A tyrosine on one of the target's helices lay against both aromatic and acidic side chains of the starting binder, in a site that ran on across exposed strands and loops. The target was UDP-3-O-[3-hydroxymyristoyl] glucosamine N-acyltransferase from Pasteurellaceae, possibly just one domain of it, and the binder was an 80-residue minibinder. None of these binders was made or tested; structures and binding effects alike are predictions.

Target sequence: MQKSYSLQELANQIGATLRGNADTVVANIAPLDKAQAHQLTFISNVKFRPLLKESQAGVLVVSEADVEFCAKESNLLIVKDPYVAYAILAQYMDSTPKAAKGIAPSAVISDGVSLGENVSIGANSVIEEGAILGDNVIIGANCFVGKTQKLLPVRNFGRM

Starting binder: GSEYEIDIEALKEFAENNARHRGMEPDLRVVEDPKGNPIVIAKDKREREDGEYVLFVHAKMEDGRLEINPFMEVFPSLSQ

A model of the two together, with the target as the first chain:
Amino acid sequence: MQKSYSLQELANQIGATLRGNADTVVANIAPLDKAQAHQLTFISNVKFRPLLKESQAGVLVVSEADVEFCAKESNLLIVKDPYVAYAILAQYMDSTPKAAKGIAPSAVISDGVSLGENVSIGANSVIEEGAILGDNVIIGANCFVGKTQKLLPVRNFGRM
Amino acid sequence: GSEYEIDIEALKEFAENNARHRGMEPDLRVVEDPKGNPIVIAKDKREREDGEYVLFVHAKMEDGRLEINPFMEVFPSLSQ
């Protein structure tokens, strides 16, 4: 039941320049040194460039500077920052259901916390004393909001 | 249109606190997704035997709500 993603679809999600077969499909992400034909991978550090030439990955996410280290046959998604691309694709390919609205029962909310209207806090998150969460803020699971920290949208009219 | 934007300094503080809470010594940088939403990348300065630890904090305005989603990643290292 694992969903497949085409190279073209992935390129669109991250604004990548595509090299290779746009109809290539992958199912998930794997580490650079272990990725196989049904998997996408990315380079996290220039010290791993020697791994690019021999990679078996279906798709490699690289920067322009990394391209010369890749095999000519490799399918590439060329981006400004592979970390940004990873963050977007990991979330896009994540089949985990989104957290429910509201405050998870397992969240720990300390004394003196100020919560605005329509706040959501994910499972196992800890909100420490004095923190302020503004209206319409959604905090994910396994987060830590430190003492007196303020998380709220900022009005942008001052830049007129 | 939206009158609000994401407070970058607060987001960086959130990311640093979360990284340190996870035992990291973070080096932060802020980048943007294709729609201009910020991503704070907190990379552990310390070399670890099991790879590089990176915390991503992606903040975006979605349906009038400020959504902040952190997640941790360990990137394998050849030095293991």
């Amino acid at each position: 039941m694992q969903k497949s993603y085409s190279l073209q679809e992935l390129a669109n999600q991250i604004g990548a320049t595509l090299r290779g077969n746009a109809d290539t499909v992958v199912a998930n992400i794997a580490p650079l040194d272990k990725a196989q034909a049904h998997q996408l991978t990315f380079i996290s550090n220039v010290k791993f460039r020697p791994l690019l030439k021999e990679s078996q990955a279906g798709v490699l996410v690289v920067s322009e500077a990394d391209v010369e280290f890749c095999a000519k046959e490799s399918n590439l998604l060329i981006v400004k920052d592979p970390y940004v691309a990873y963050a977007i694709l990991a979330q896009y390919m994540d089949s985990t259901p989104k957290a429910a609205k509201g405050i998870a029962p397992s969240a720990v909310i300390s004394d003196g916390v100020s919560l605005g209207e329509n706040v959501s806090i994910g499972a196992n998150s800890v909100i420490e004393e004095g923190a302020i969460l503004g209206d319409n803020v959604i905090i994910g699971a396994n987060c830590f909001v430190g003492k007196t920290q303020k998380l709220l949208p900022v009005r942008n009219f001052g830049r007129m | 249109g939206s009158e609000y934007e994401i407070d970058i300094e607060a987001l960086k503080e959130f990311a640093e606190n979360n990284a340190r809470h996870r035992g990291m010594e973070p080096d932060l940088r802020v980048v943007e997704d294709p729609k201009g939403n910020p991503i704070v990348i907190a990379k552990d300065k310390r070399e670890r035997e099991d790879g590089e630890y990176v915390l991503f904090v992606h903040a975006k305005m979605e349906d009038g709500r400020l959504e902040i989603n952190p997640f941790m990643e360990v990137f394998p290292s050849l030095s293991q």

That tyrosine, target Tyr86, met binder Phe56, Glu73 and Phe75. The binder's fourth strand paired with the target's backbone around Ile138, while its helix and N-terminal loop followed the target from Asn142 to Asn156. The starting binder served as the first running best.

The first design changed Ile41 to Glu, Leu66 to Gln and Pro70 to Asn. Ile41, on the second strand, had grazed target Tyr83; on the fourth, Leu66 had rested against target Val137 and Pro153, and Pro70 against Cys143. Predicted affinity held level, so the running best stayed. Gln66 kept the backbone pairing without leucine's packing, while Glu41 hydrogen-bonded to target Tyr83 and Asn70 to the backbone of target Asn142, perhaps compensating.

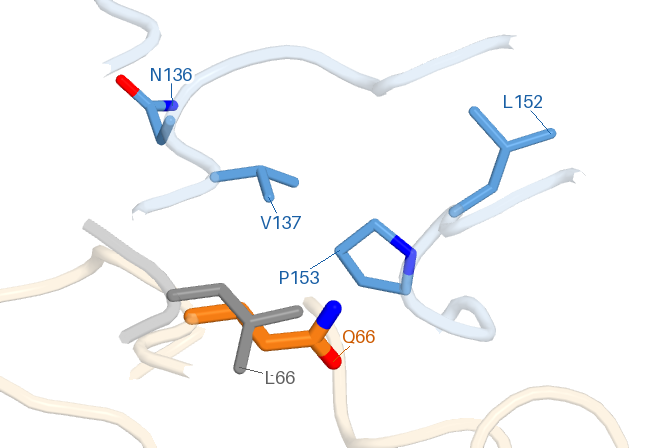
Leu66 to Gln, with the old side chain gray, the new one orange, and target Asn136, Val137, Leu152 and Pro153 blue. Dashes in these pictures mark polar contacts in a single prediction; the text follows the consensus of the predictions, so the two can differ.

Next came Glu13 to Asp, Glu62 to Leu and Leu66 to Ala. Helical Glu13 had touched target Gln149, Glu62 had no stable partner, and Leu66 had covered target Val137 and Pro153. Predicted affinity fell. Asp13 made a backbone hydrogen bond with Gln149, Leu62 stayed unengaged, and Ala66 retained only backbone pairing. Alanine may have left more empty space than glutamine, though its effect was not isolated.

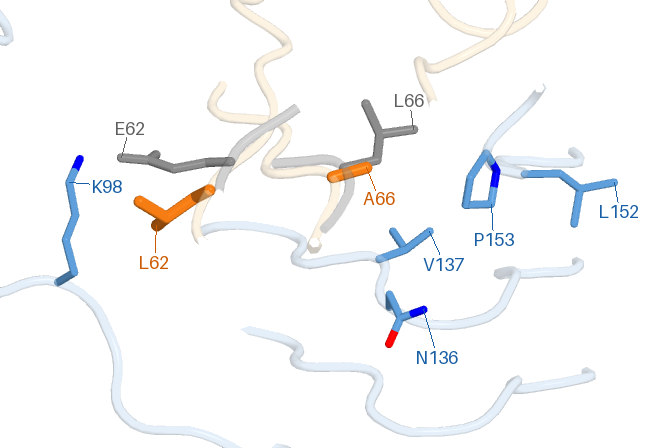
Leu66 to Ala and Glu62 to Leu, with target Lys98, Val137 and Pro153.

In the N-terminal loop, Tyr4 to Phe altered a ring that had leaned on target Pro153 and Arg155 and hydrogen-bonded to the latter. Predicted affinity was essentially unchanged, and tyrosine stayed. Phenylalanine kept the packing without the hydrogen bond, suggesting that the hydroxyl contributed little.

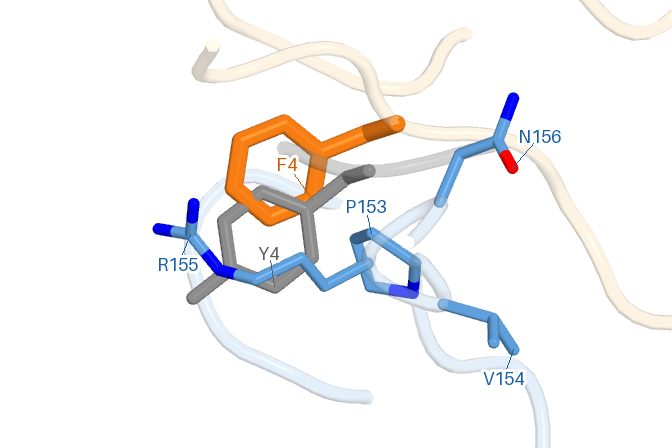
Tyr4 to Phe, beside target Pro153 through Asn156.

Val31 to Ser replaced a first-strand side chain that had rested on target Val84. Predicted affinity rose, and this design became the running best. Serine only brushed target Asp81 and Val84, and no new contact explained the gain. A small polar group may simply have suited the neighborhood of the aspartate better.

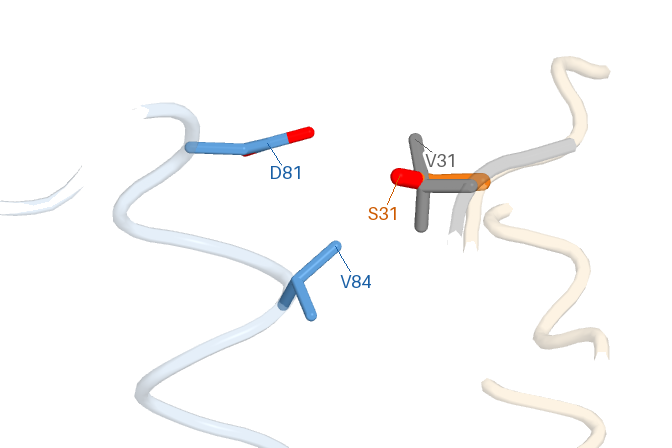
Val31 to Ser, near target Asp81 and Val84.

With Ser31 in place, Glu3 to Asp shortened a loop residue that had no lasting target contact in the running best. There was no appreciable predicted gain or loss, and Glu3 remained. Asp3 hydrogen-bonded to target Asn156 backbone to backbone, an interaction that requires no particular side chain.

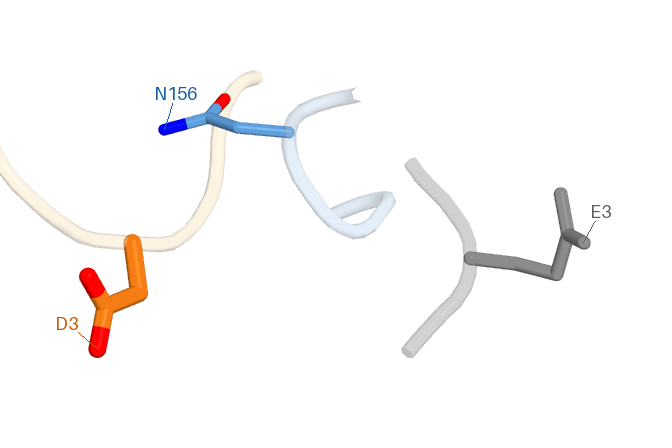
Glu3 to Asp near target Asn156, with the old binder overlaid on the new pose.

On the third strand, Lys60 to Arg exchanged one positive residue for another where lysine had scarcely reached target Gln91. Predicted affinity stayed about the same, and the mutation was set aside. Arginine did hydrogen-bond to Gln91, but such bonds compete with water and may bring little net benefit.

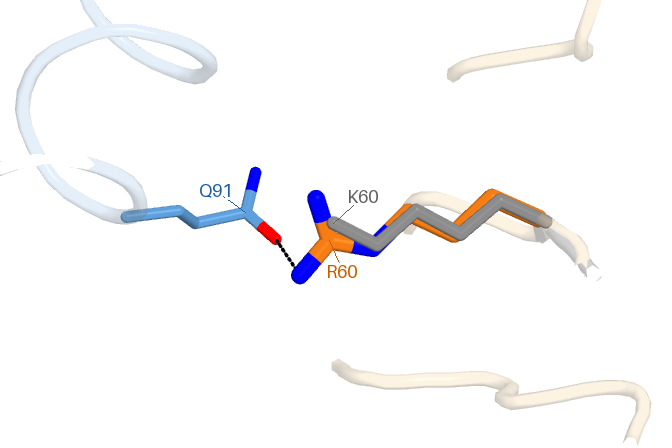
Lys60 to Arg, with target Gln91.

Leu78 to His altered the C-terminal loop, where leucine had nestled against target Asp33, Phe48 and Leu51. The design roughly matched the running best in predicted affinity and did not replace it. Histidine only skimmed those residues, while binder Gln80 gained a hydrogen bond to the backbone of target Phe42. Either that compensated, or leucine's packing was worth little.

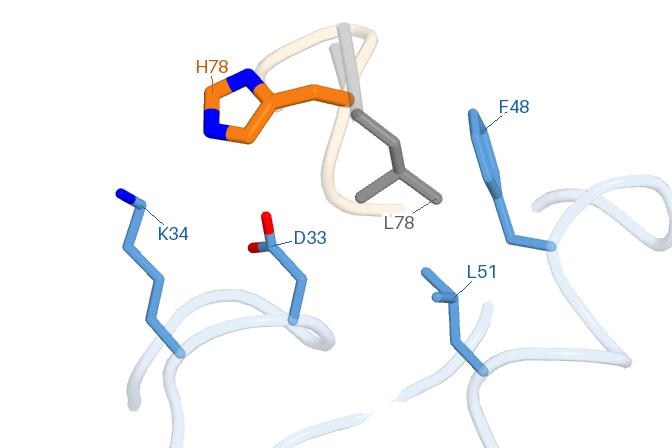
Leu78 to His, among target Asp33, Lys34, Phe48 and Leu51.

In the binder's helix, Asn18 to Asp put a charge where asparagine had touched target Phe144 and hydrogen-bonded to its backbone. Predicted affinity hardly moved, leaving Asn18 in place. Aspartate lost the packing but preserved the hydrogen bond, possibly the more useful interaction.

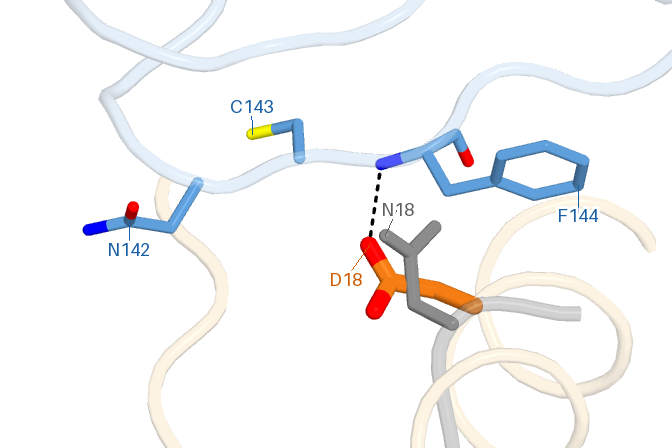
Asn18 to Asp, alongside target Asn142, Cys143 and Phe144.

Another design combined Asn18 to Tyr, Met61 to Asp and Arg65 to His. Asn18 had engaged target Phe144, and Met61 nothing consistently. Arg65, on the fourth strand, had lain across target Asn136 and Ile138, hydrogen-bonding to Ser120 and the Asn118 backbone. The result was a predicted loss. His65 stayed against Asn136 and Ile138 without those bonds, plausibly for lack of reach. Tyr18 bonded to the backbone of target Asn142 instead of Phe144, and binder Arg22 lost its own bond there. Either site could have been responsible.

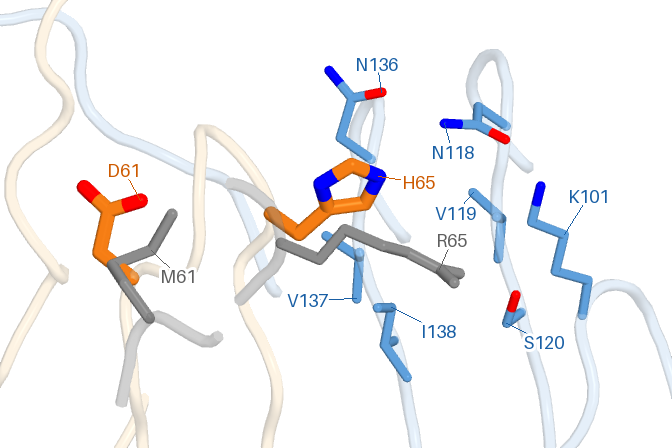
Arg65 to His and Met61 to Asp, with target Asn118, Ser120, Asn136 and Ile138.

Phe56 to Leu changed a third-strand residue that had spanned target Tyr83, Tyr86 and Ala87. This single mutation lowered predicted affinity. Leucine still met Tyr86 and Ala87 but lost Tyr83, which binder Val54 now touched. The broad aromatic ring probably covered this helical surface better than a smaller, branched side chain could.

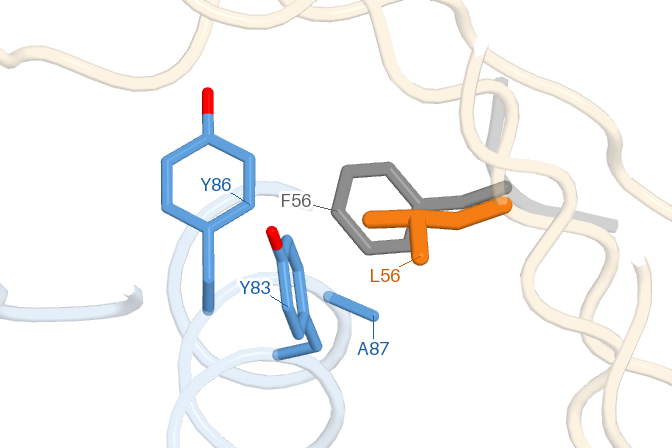
Phe56 to Leu, facing target Tyr83, Tyr86 and Ala87.

Asn18 to Leu came with Gly64 to Thr and Pro70 to Leu. Asn18 had bonded to the backbone of target Phe144, loop residue Gly64 had grazed target Asn136, and Pro70 had touched target Cys143. Together they brought a predicted loss. Both leucines contacted Cys143, and Leu18 also met Phe144, but without a hydrogen bond. Thr64 bonded to Asn136, while binder Leu66 lost its backbone pairing there and binder Arg65 lost its bonds to target Asn118 and Ser120. The disrupted polar contacts may have outweighed the added packing.

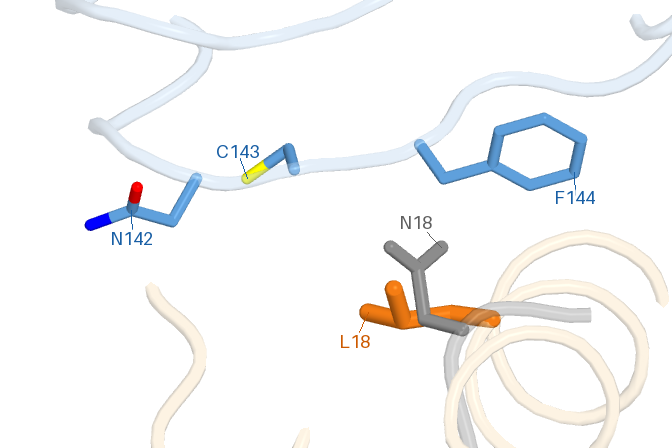
Asn18 to Leu, beside target Asn142, Cys143 and Phe144.

The following design carried Glu5 to Ser, Asn17 to Arg and Glu73 to Gln. Glu5 had loosely bordered the target loop around Val154, helical Asn17 had touched target Phe144, and Glu73 had hydrogen-bonded to target Tyr86. Predicted affinity fell. Ser5 nevertheless bonded to target Val154 and Asn156, and Gln73 preserved the Tyr86 contacts. Arg17 reached target Gly146, Lys147 and Gln149, while binder Ala10 and Phe14 lost hold of Gln149. Arginine may have unsettled the helix's fit, although the charge removed at position 73 could also have mattered.

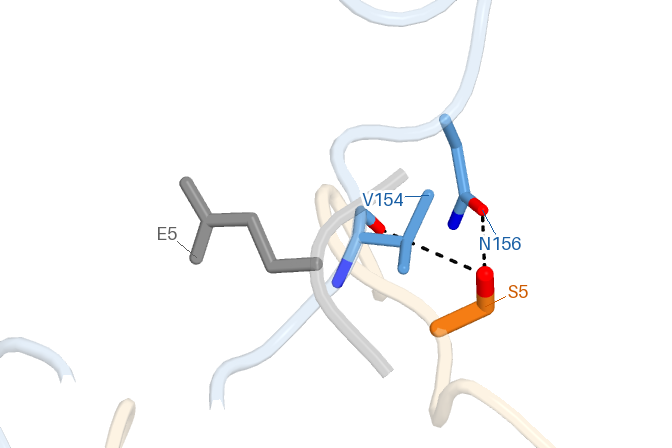
Glu5 to Ser near target Val154 and Asn156, with the old binder overlaid on the new pose.

Glu5 to Ser and Lys60 to Arg then appeared alongside Leu78 to Pro. Glu5 had made glancing contact around target Val154, as Lys60 had with target Gln91, while Leu78 had sat against target Asp33, Phe48 and Leu51. A predicted gain made this the running best, with all three mutations joining Ser31. Ser5 bonded to target Val154 and Asn156, and both Arg60 and binder Asn69 to Gln91. Pro78 kept leucine's partners, and binder Ser79 gained a backbone hydrogen bond with target Asp33. Proline may have steadied the loop, but the credit belongs to the combination.

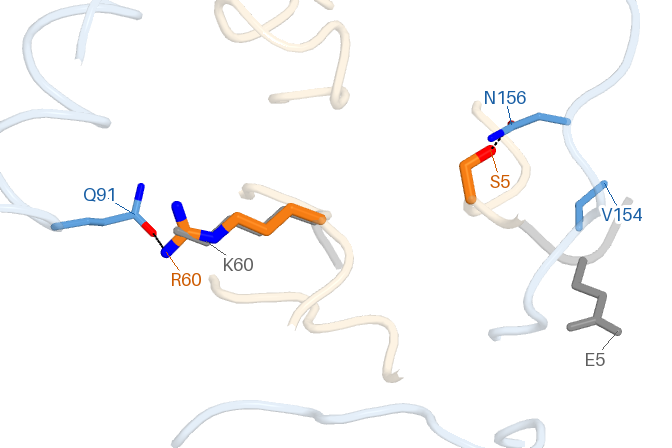
Glu5 to Ser and Lys60 to Arg with target Gln91, Val154 and Asn156, the old binder overlaid on the new pose.

On that background came Asn17 to Glu, Glu52 to Pro and Glu67 to Gln. Asn17 now only brushed target Gly146 and Gln149, Glu52 lay against and hydrogen-bonded to target Tyr83, and Glu67 touched target Ile138. Predicted affinity dropped. Glu17 met target Phe144 and Gln67 retained Ile138, but Pro52 hardly reached Tyr83. Lacking a backbone amide hydrogen, proline may also have disturbed the third strand, where binder His58 lost its bond to target Gln91.

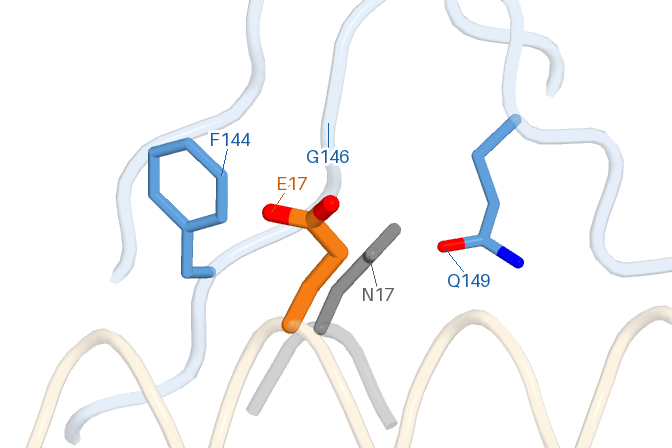
Asn17 to Glu, with target Phe144, Gly146 and Gln149.

Glu13 to Asp, Phe14 to Leu and Pro34 to Ile were tried together. Glu13 had touched target Gln149; Phe14 had lain among target Cys143, Val145, Gln149 and Leu151; and loop residue Pro34 had bridged target Ile14 and Ile88. Predicted affinity was little changed, and the running best stood. Asp13 grazed Gln149, Leu14 kept Val145 and Leu151, and Ile34 kept Ile14. New interactions, including a salt bridge from binder Glu67 to target Lys98, may have offset the reduced packing.

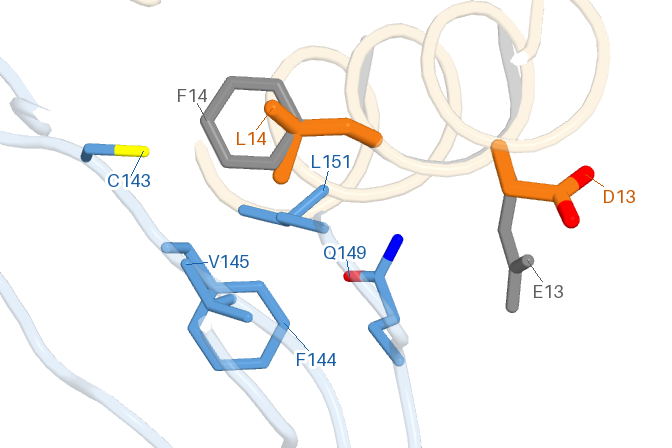
Phe14 to Leu and Glu13 to Asp, with target Cys143, Val145, Gln149 and Leu151.

Phe75 to Met replaced a fourth-strand residue seated among target Phe42, Tyr83 and Tyr86. The predicted loss was large. Methionine reached the same partners, so their identity alone did not explain it, though binder Glu52 lost its packing with Tyr83, as did binder Phe56 with Tyr86. A flexible thioether probably could not reproduce the fit of a flat, rigid ring in this aromatic cluster.

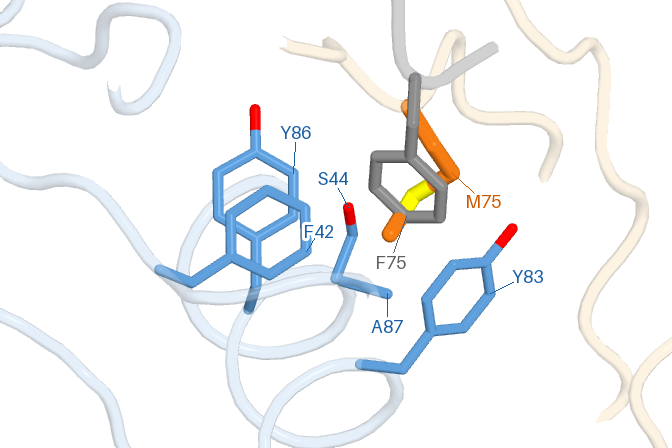
Phe75 to Met, among target Phe42, Tyr83 and Tyr86.

A further design joined Ala10 to Gln, Pro34 to His and Glu67 to Ile. Helical Ala10 had made a backbone hydrogen bond with target Gln149, Pro34 had touched target Ile14 and Ile88, and Glu67 had met target Ile138. Predicted affinity declined. Gln10 added contacts with target Lys150 and Leu152, and Ile67 stayed on Ile138. His34 lay against target Ile14 and Gly15, but both it and binder Asp33 lost Ile88. Uncovering that residue may have contributed, although the Ile34 design had tolerated losing part of this contact.

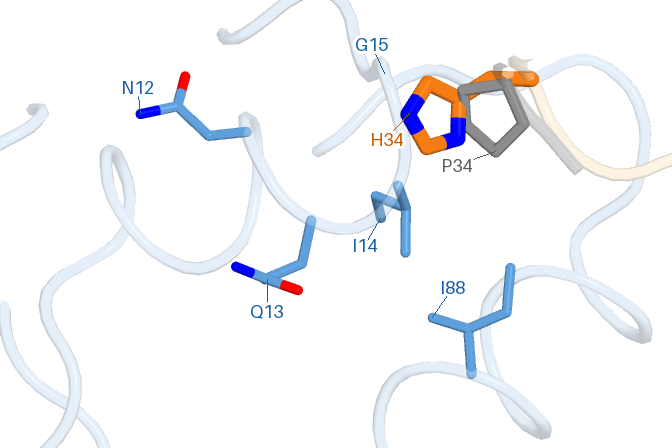
Pro34 to His, near target Ile14, Gly15 and Ile88.

The best design overall carried Glu5 to Ser, Val31 to Ser, Lys60 to Arg and Leu78 to Pro. It showed a large predicted gain over the start, with a confidently modelled interface.

Final binder: GSEYSIDIEALKEFAENNARHRGMEPDLRVSEDPKGNPIVIAKDKREREDGEYVLFVHARMEDGRLEINPFMEVFPSPSQ

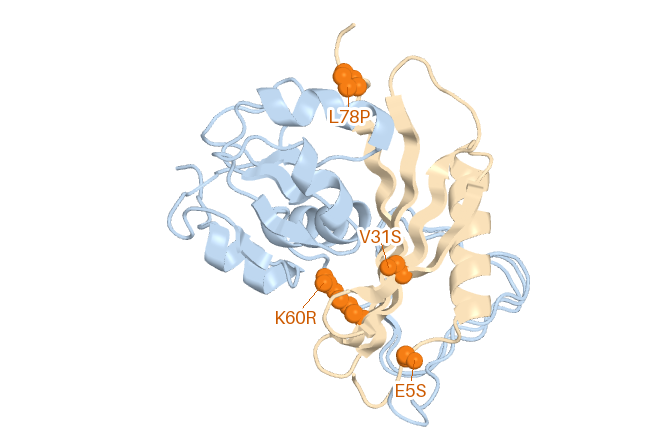
The final complex, with the target pale blue, the binder pale orange and side chains that differ from the start as orange spheres.

Against this target, the predictions most clearly favor phenylalanine at binder positions 75 and 56, facing target Tyr83 and Tyr86. They also favor serine over valine at 31, and the combination of Ser5, Arg60 and Pro78. With less certainty, because most of those mutations came in groups, they favor preserving backbone pairing through binder Leu66 and Ile68, a long hydrogen-bond donor at 65, a small polar residue at 18 that reaches the backbone of target Phe144, and a hydrophobic residue at 14.

The predictions argue against giving up either aromatic ring, above all at 75, and more tentatively against alanine at 66, proline at 52 or bulky residues at 18. An extra hydrogen bond alone was no assurance of a predicted gain, so each new contact is best weighed against what it displaces.